A nanobody against the MIB/HERC2 domain of mouse MIB1

The binder covers a face of β-strands and the neighboring loops on the MIB/HERC2 domain of the mouse E3 ubiquitin-protein ligase MIB1. The strands present small valine, alanine and threonine side chains alongside charged residues, while one loop offers a tryptophan and a glutamine.

Target sequence: NNRVMVEGVGARVVRGPDWKWGKQDGGEGHVGTVRSFESPEEVVVVWDNGTAANYRCSGAYDLRILDSA

Starting nanobody (VHH, 124 residues): QVQLVESGGGLVQPGGSLRLSCAASGFILSKYIMNWVRQPPGKGLEWVSAIGAKRGNTYYADSVEGRFTIIRDNDKKMVYLQMTSLKTEDTAVYYCARVGGPGSGDPGGPQDPEGQGTQVTVSS

Here is the predicted structure of the unmutated complex.
């Protein structure tokens, strides 16, 4: 599941199936934006609630693409 | 006990420079992603910059990129924000914030700023 890698910078994301980062996102259902890829395995997200952090996008899936439907 | 103490704010003219400091204690600074966020008058928190834990990569909001530099000194337990070419829009209370992530050993962490912040006022 490398959809974050495919969608790239600017993708809108929510917490994913391997999420273990508490309420860094602001809670379930809160949205962030992919800012940068630090490596093939880690992505930087800026959350709408104000902070940025790195998340795993390969081998473990901290994030899920926010689907429009 | 975790503490983050911001300092270095002040009144400056547009085009001026300031360097903000964040003194960290009660946690292993090198394991955390560190952020600067700001709260302009009458507004909510706005992300400014982040510096990664492992490789020290830096990230900036579009509005400050090219003007601000985030710096980490793990030995002195300090994080800095070097600000140049300041604009009236940069007027805000600035906070540093720690965030756990891959490799930190601490998956949690507060979402809100832990310190009192430092006031930056850019006015002619």
């Amino acid at each position: 599941n490398n959809r974050v890698m495919v969608e790239g910078v600017g993708a809108r994301v929510v917490r994913g199936p391997d999420w273990k980062w508490g309420k860094q996102d602001g809670g379930e259902g809160h949205v962030g934006t992919v800012r940068s890829f630090e490596s093939p395995e880690e992505v930087v997200v800026v959350w709408d609630n104000g902070t940025a952090a790195n998340y795993r996008c390969s081998g473990a899936y901290d994030l899920r693409i926010l689907d429009s439907a | 006990q975790v503490q983050l103490v911001e300092s270095g704010g002040g009144l400056v003219q547009p085009g001026g420079s300031l360097r903000l400091s964040c003194a960290a204690s009660g946690f292993i600074l090198s394991k955390y992603i560190m952020n600067w966020v700001r709260q302009p008058p009458g507004k909510g928190l706005e992300w400014v910059s982040a510096i990664g834990a492992k490789r020290g990569n830096t990230y900036y909001a579009d509005s400050v990129e090219g003007r601000f530099t985030i710096i980490r000194d793990n030995d002195k337990k300090m994080v800095y924000l070097q600000m140049t070419s300041l604009k009236t829009e940069d007027t805000a209370v600035y906070y540093c914030a720690r965030v756990g992530g891959p490799g930190s050993g601490d998956p949690g962490g507060p979402q809100d700023p832990e310190g009192q912040g430092t006031q930056v006022t850019v006015s002619s």

Numbering is sequential along each chain and follows no antibody scheme. Initially, binder I33, N35, W47 and V99 cover the target strand from T51 to N54, binder D62 and E65 pair with target R35, and binder P102 rests on target W21. All complexes are modeled, and all binding outcomes are predictions rather than measurements. Each step mutates the running best binder.

Step 1. Should the binder carry I33F, P107G and Q111A, its predicted affinity rises. Where I33 reaches only target A53 and N54, F33 also covers E38, V44 and A52, suggesting that a broad ring suits this patch of mostly small side chains. G107 largely withdraws from target K20 and W21, and A111 gives up a hydrogen bond to the target K23 backbone while staying against Q24. The three mutations share the credit and are carried forward.

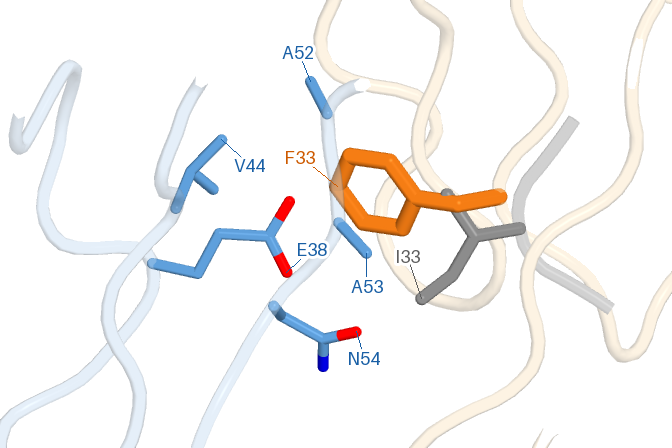
Binder I33F with target E38, V44, A52, A53 and N54, showing the old side chain in gray, the new in orange and target residues in blue. Each close-up shows one of several predicted models, with close polar atoms joined by dashes; a bond that most other predictions lack is treated as absent in the text.

Step 2. For binding to the target, N35F, G100N and P102Y together are predicted to be very harmful. In the running best, N35 hydrogen-bonds to the target A52 backbone, the G100 backbone bonds to target Q24, and P102 lies against target W21 and R56. Larger side chains may crowd these sites, but the mutant cannot be placed reliably, so its contacts are unknown.

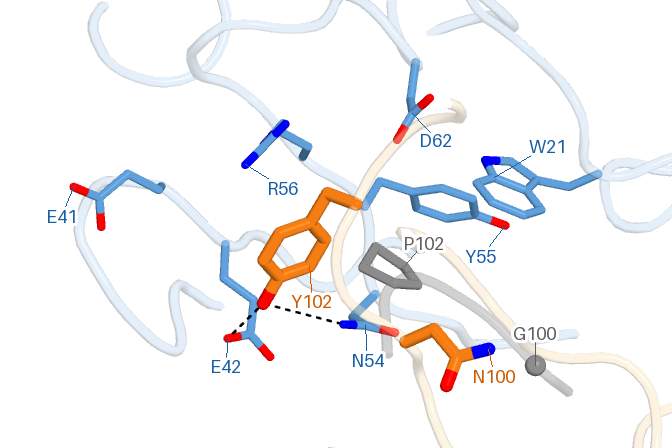
Binder P102Y and G100N with nearby target residues, including W21, E42, N54 and R56.

Step 3. N35Q, A50Y and G100T, when placed in the running best, shift predicted binding unfavorably. The same two hydrogen-bonding positions change, and A50, which only grazes target A52, becomes a large aromatic residue. Lack of room is again plausible, although the model gives no dependable arrangement in which to check it.

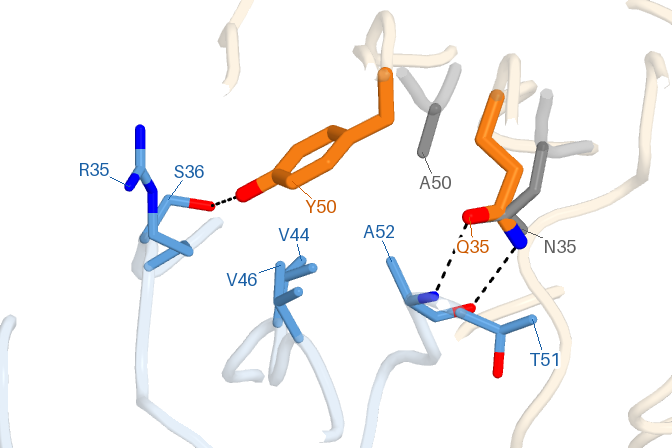
Binder A50Y and N35Q with target R35, S36, V44, V46, T51 and A52.

Step 4. Taken together, the reversions F33I and G107P amount to a loss for modeled binding. I33 retreats to target A53 and N54, and binder P102 leaves target R56. New hydrogen bonds, from the P107 backbone to target Q24 and from binder N57 to target E38, do not compensate. Q111A alone therefore seems not to explain the first gain.

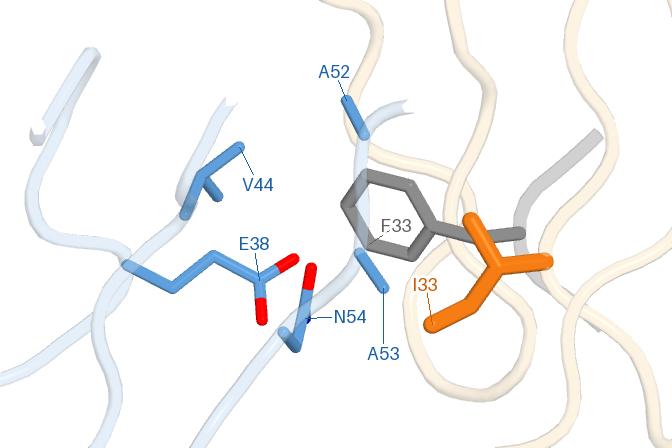
Binder F33I with target E38, V44, A52, A53 and N54.

Step 5. Against the target, the G52S form is predicted to perform on a par with the running best. Serine turns a marginal contact with target E38 into a hydrogen bond, but binder F33 loses that same glutamate and binder N35 loses target T51. The changes may cancel, and the mutation is not kept.

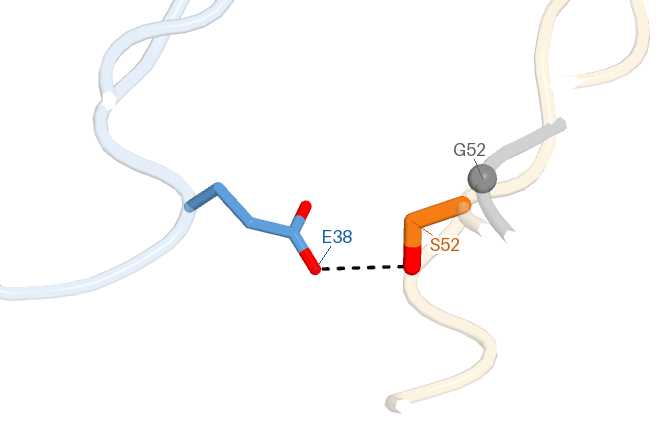
Binder G52S with target E38.

Step 6. The single mutation N35L registers as a weaker predicted binder. Leucine still touches target A52 but cannot hydrogen-bond to its backbone, and it loses target T51. Binder F33 and W47 also shed some packing. Because the two side chains are similar in size, the result points to the value of the asparagine amide.

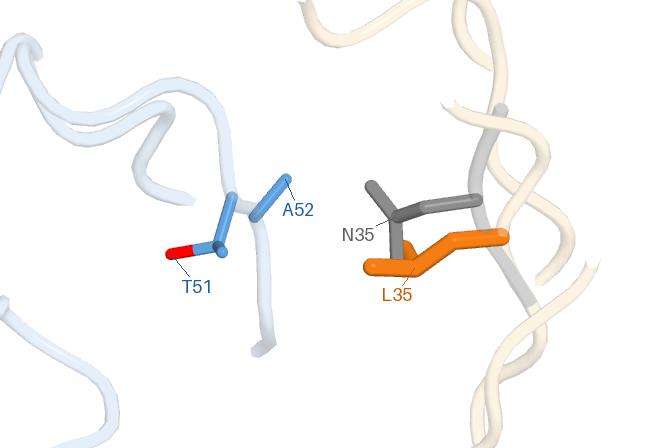
Binder N35L with target T51 and A52.

Step 7. Should the binder carry P102G and P110L, its computed affinity probably falls. G102 exchanges the proline's packing against target W21 and R56 for a main-chain hydrogen bond with target N54, while neither residue at 110 makes lasting contact. Proline rings pack well against tryptophan, so losing that pairing is a possible cause.

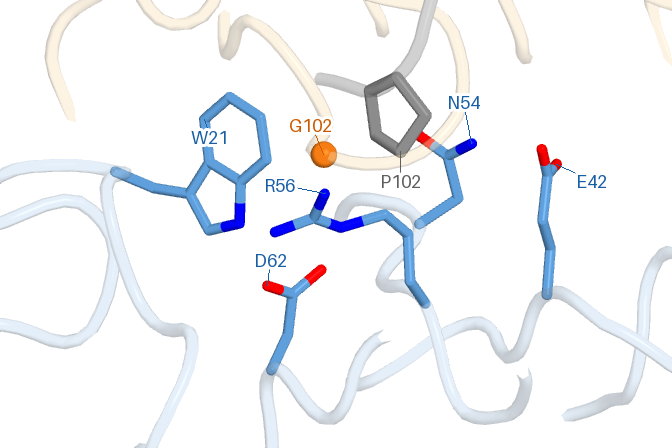
Binder P102G with target W21, E42, N54, R56 and D62.

Step 8. For binding to the target, I28T with P110G is predicted to be beneficial, and both are carried forward. Position 28 has no stable contact before or after, and G110 merely brushes target T51, so the contacts do not explain the gain. Glycine may let the binder's long third loop settle more easily, but its effect is not separated from that of T28.

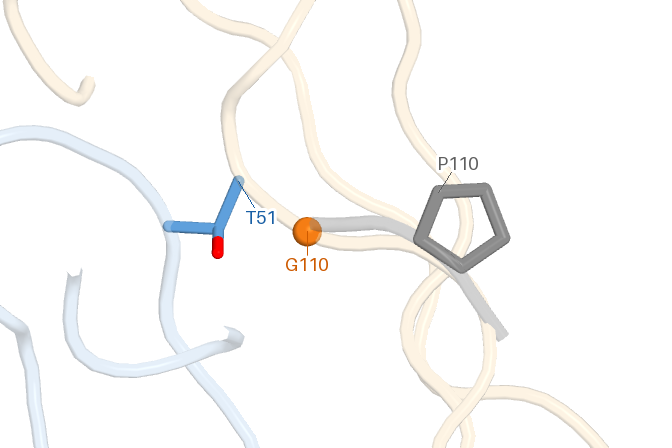
Binder P110G with target T51, the previous binder superimposed on the new pose.

Step 9. A111L, when placed in the running best, leaves predicted binding about where it was. The side chain moves from target G50 to N49. The binder's G110 backbone gains a hydrogen bond to target T51, while G108 loses one to target Q24 and P102 loses some packing. The extra bulk brings no evident net benefit, and alanine stays.

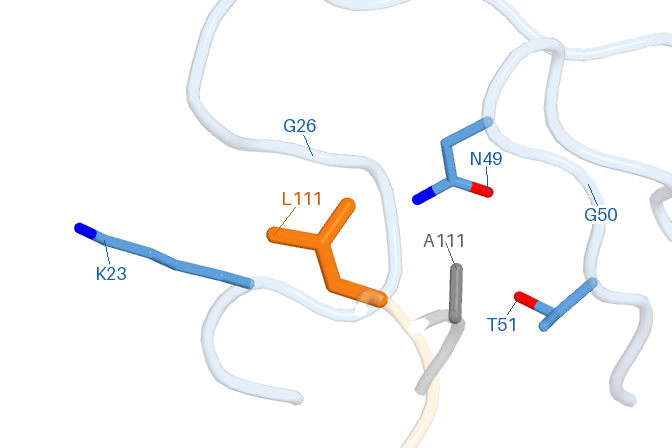
Binder A111L with target K23, G26, N49, G50 and T51.

Step 10. On balance, G52S with D112E is neutral for modeled binding, and neither is kept. S52 again hydrogen-bonds to target E38 as binder F33 loses contact with it, repeating the exchange in step 5. Neither acidic residue at 112 engages the target steadily.

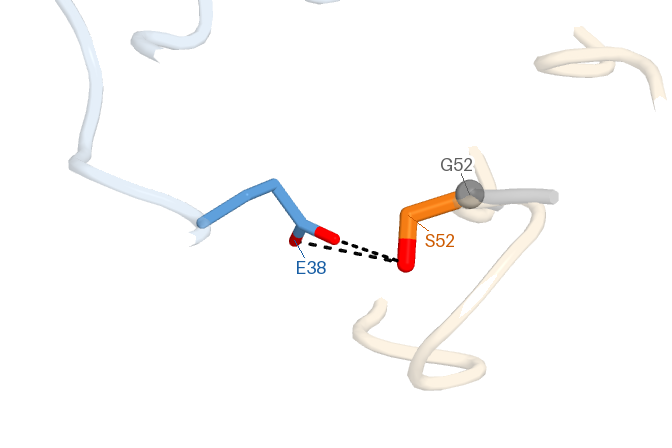
Binder G52S beside target E38.

Step 11. Against the target, the form with G110P and A111S is expected to perform worse than the running best. P110 loses the light contact with target T51, and S111 trades packing on target G50 for glancing contacts with K23 and N49. Binder V99 also leaves target T51. Proline may restrict the loop unfavorably, though serine could contribute.

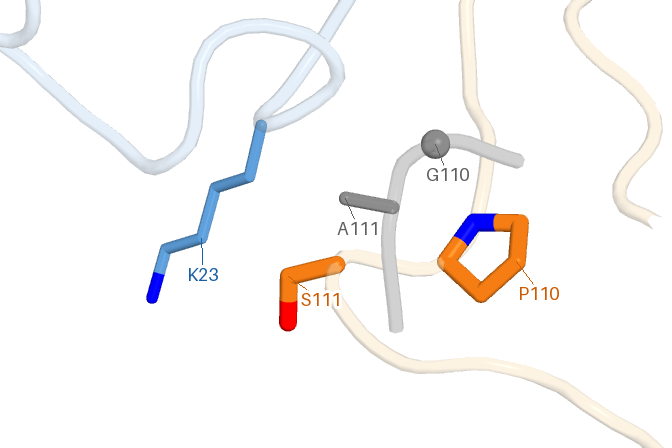
Binder A111S and G110P with target K23, the previous binder superimposed on the new pose.

Step 12. The combination of A53R, G110L and A111L registers as a far weaker predicted binder. Position 53, previously without stable contact, gains a salt bridge to target E42 and a hydrogen bond to N54. L111 moves onto target D25, G26 and N49, and L110 only skims target T51. However, binder F33 and Y59 both lose target E38, and binder E65 loses target R35. Since A111L alone is neutral, the cost likely comes from R53, L110 or the mutations acting together.

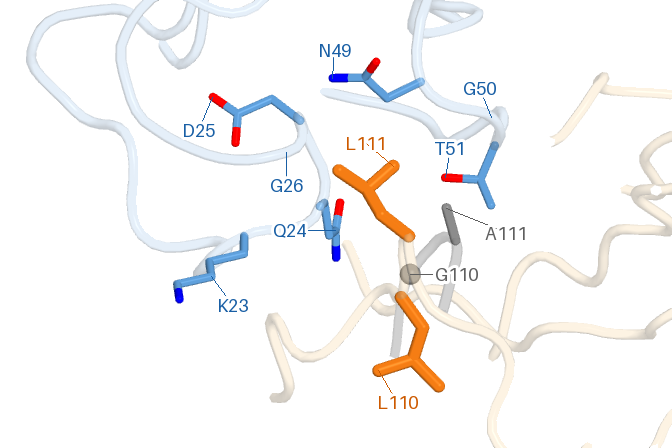
Binder A111L and G110L with target K23 to G26 and N49 to T51.

Step 13. Should the binder carry F33K, G110P and A111G, its predicted affinity falls sharply. No trustworthy complex emerges, so only the former contacts offer clues. A flexible, charged lysine may be a poor substitute for the ring over target V44, A52 and A53, even with E38 nearby. The other mutations stiffen position 110 and remove the alanine that meets target G50.

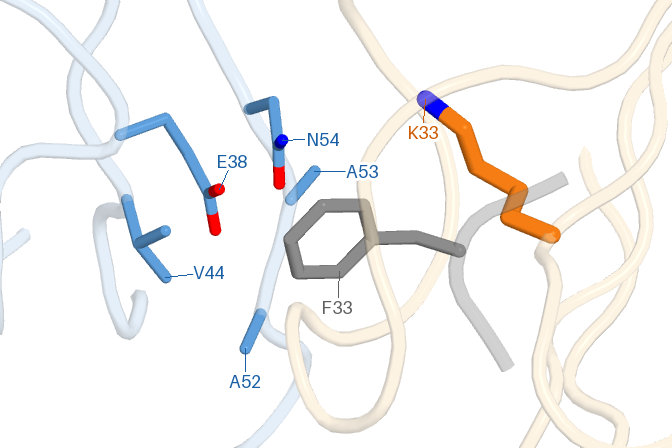
Binder F33K with target E38, V44, A52, A53 and N54.

Step 14. For binding to the target, F33L with G110P is predicted to be harmful. Like isoleucine, L33 reaches only target A53 and N54, which suggests that hydrophobicity alone does not replace the ring. P110 sits loosely by target K23 and Q24, and binder V99 loses target T51 as in step 11. Either mutation may be responsible.

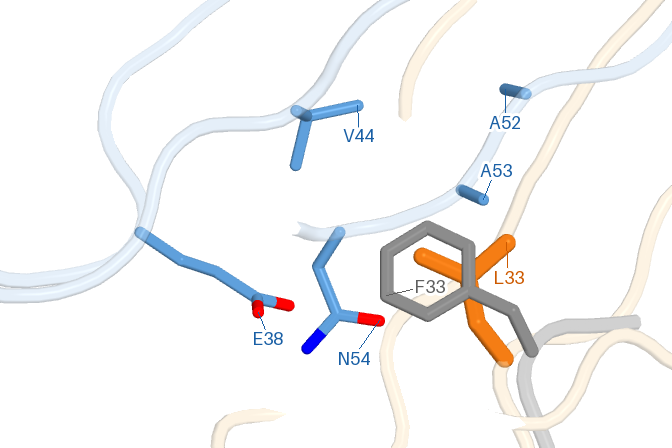
Binder F33L with target E38, V44, A52, A53 and N54.

Step 15. D106F, when placed in the running best, shifts predicted binding slightly for the worse. Phenylalanine, like aspartate, makes only faint contact with target W21 and Q24, and binder P102 loses target E42. The ring apparently finds too little surface to bury itself against, and aspartate is retained.

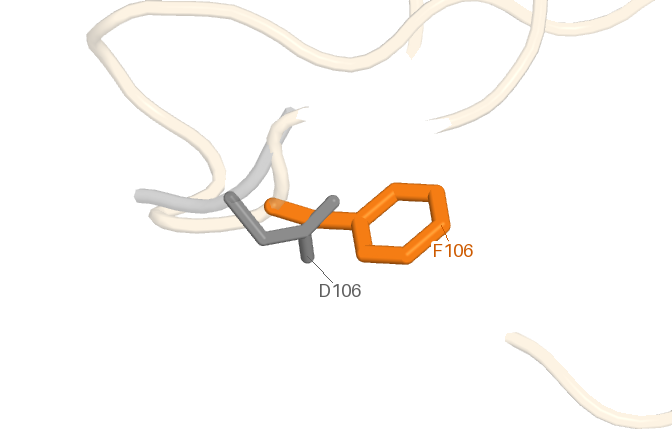
Binder D106F, with no target residue near enough to be drawn.

Step 16. As modeled, G103D is a gain for binding, and it is carried forward. G103 has no stable contact, D103 only grazes target N54, and the salt bridge from binder E65 to target R35 disappears. The gain belongs to this one mutation, but the contacts do not account for it. A change in loop shape or local charge is possible.

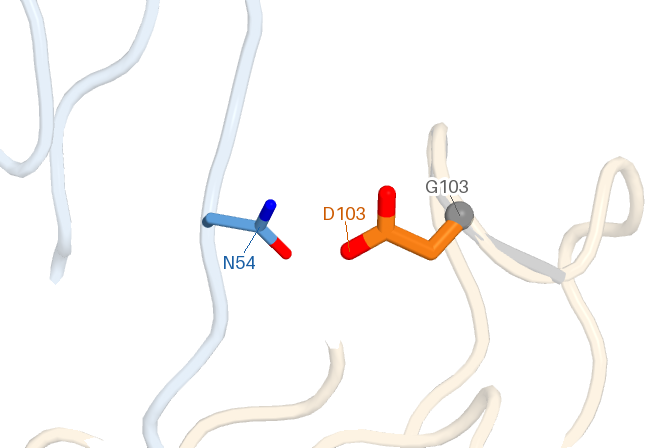
Binder G103D with target N54.

The best design overall is that of step 16, carrying I28T, I33F, G103D, P107G, P110G and Q111A. It is predicted to bind far better than the starting nanobody, with moderate confidence in the modeled interface.

Final sequence: QVQLVESGGGLVQPGGSLRLSCAASGFTLSKYFMNWVRQPPGKGLEWVSAIGAKRGNTYYADSVEGRFTIIRDNDKKMVYLQMTSLKTEDTAVYYCARVGGPDSGDGGGGADPEGQGTQVTVSS

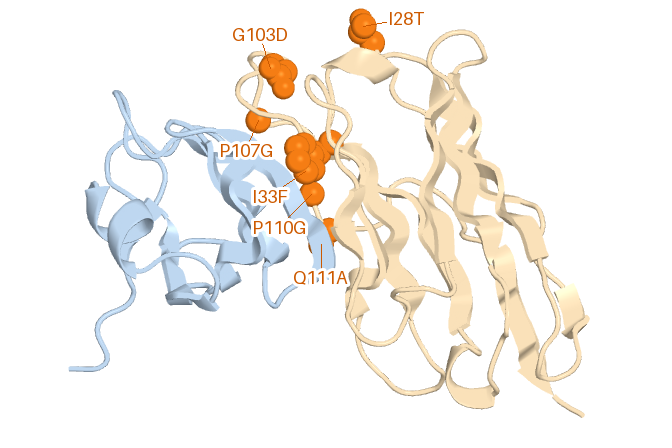
The whole final complex, with the target in pale blue, the binder in pale orange and side chains that differ from the start as orange spheres.

On the target's strands, the predictions favor broad aromatic packing beside a well-placed amide. Binder F33 spans target E38, V44 and A52 to N54, although its benefit is seen only alongside other mutations. Binder N35 bonds to the target A52 backbone. Binder W47, Y59 and V99 extend the packing and D62 pairs with target R35, but these four are never varied.

In the binder's long loop, the predictions favor proline at 102 against target W21, aspartate at 103, and small residues at most other contact points. Glycines at 100, 107 and 108 offer their backbones to target Q24, while G110 precedes an alanine at 111, where leucine is also tolerated. The predictions argue against leucine at 35 and, mildly, phenylalanine at 106. From combined mutations, they also disfavor nonaromatic residues at 33, larger residues at 35, 50 and 100, and proline or leucine at 110. Added polar contacts from binder positions 52 and 53 bring no predicted gain in the designs tried, each of which also loses existing contacts with target E38.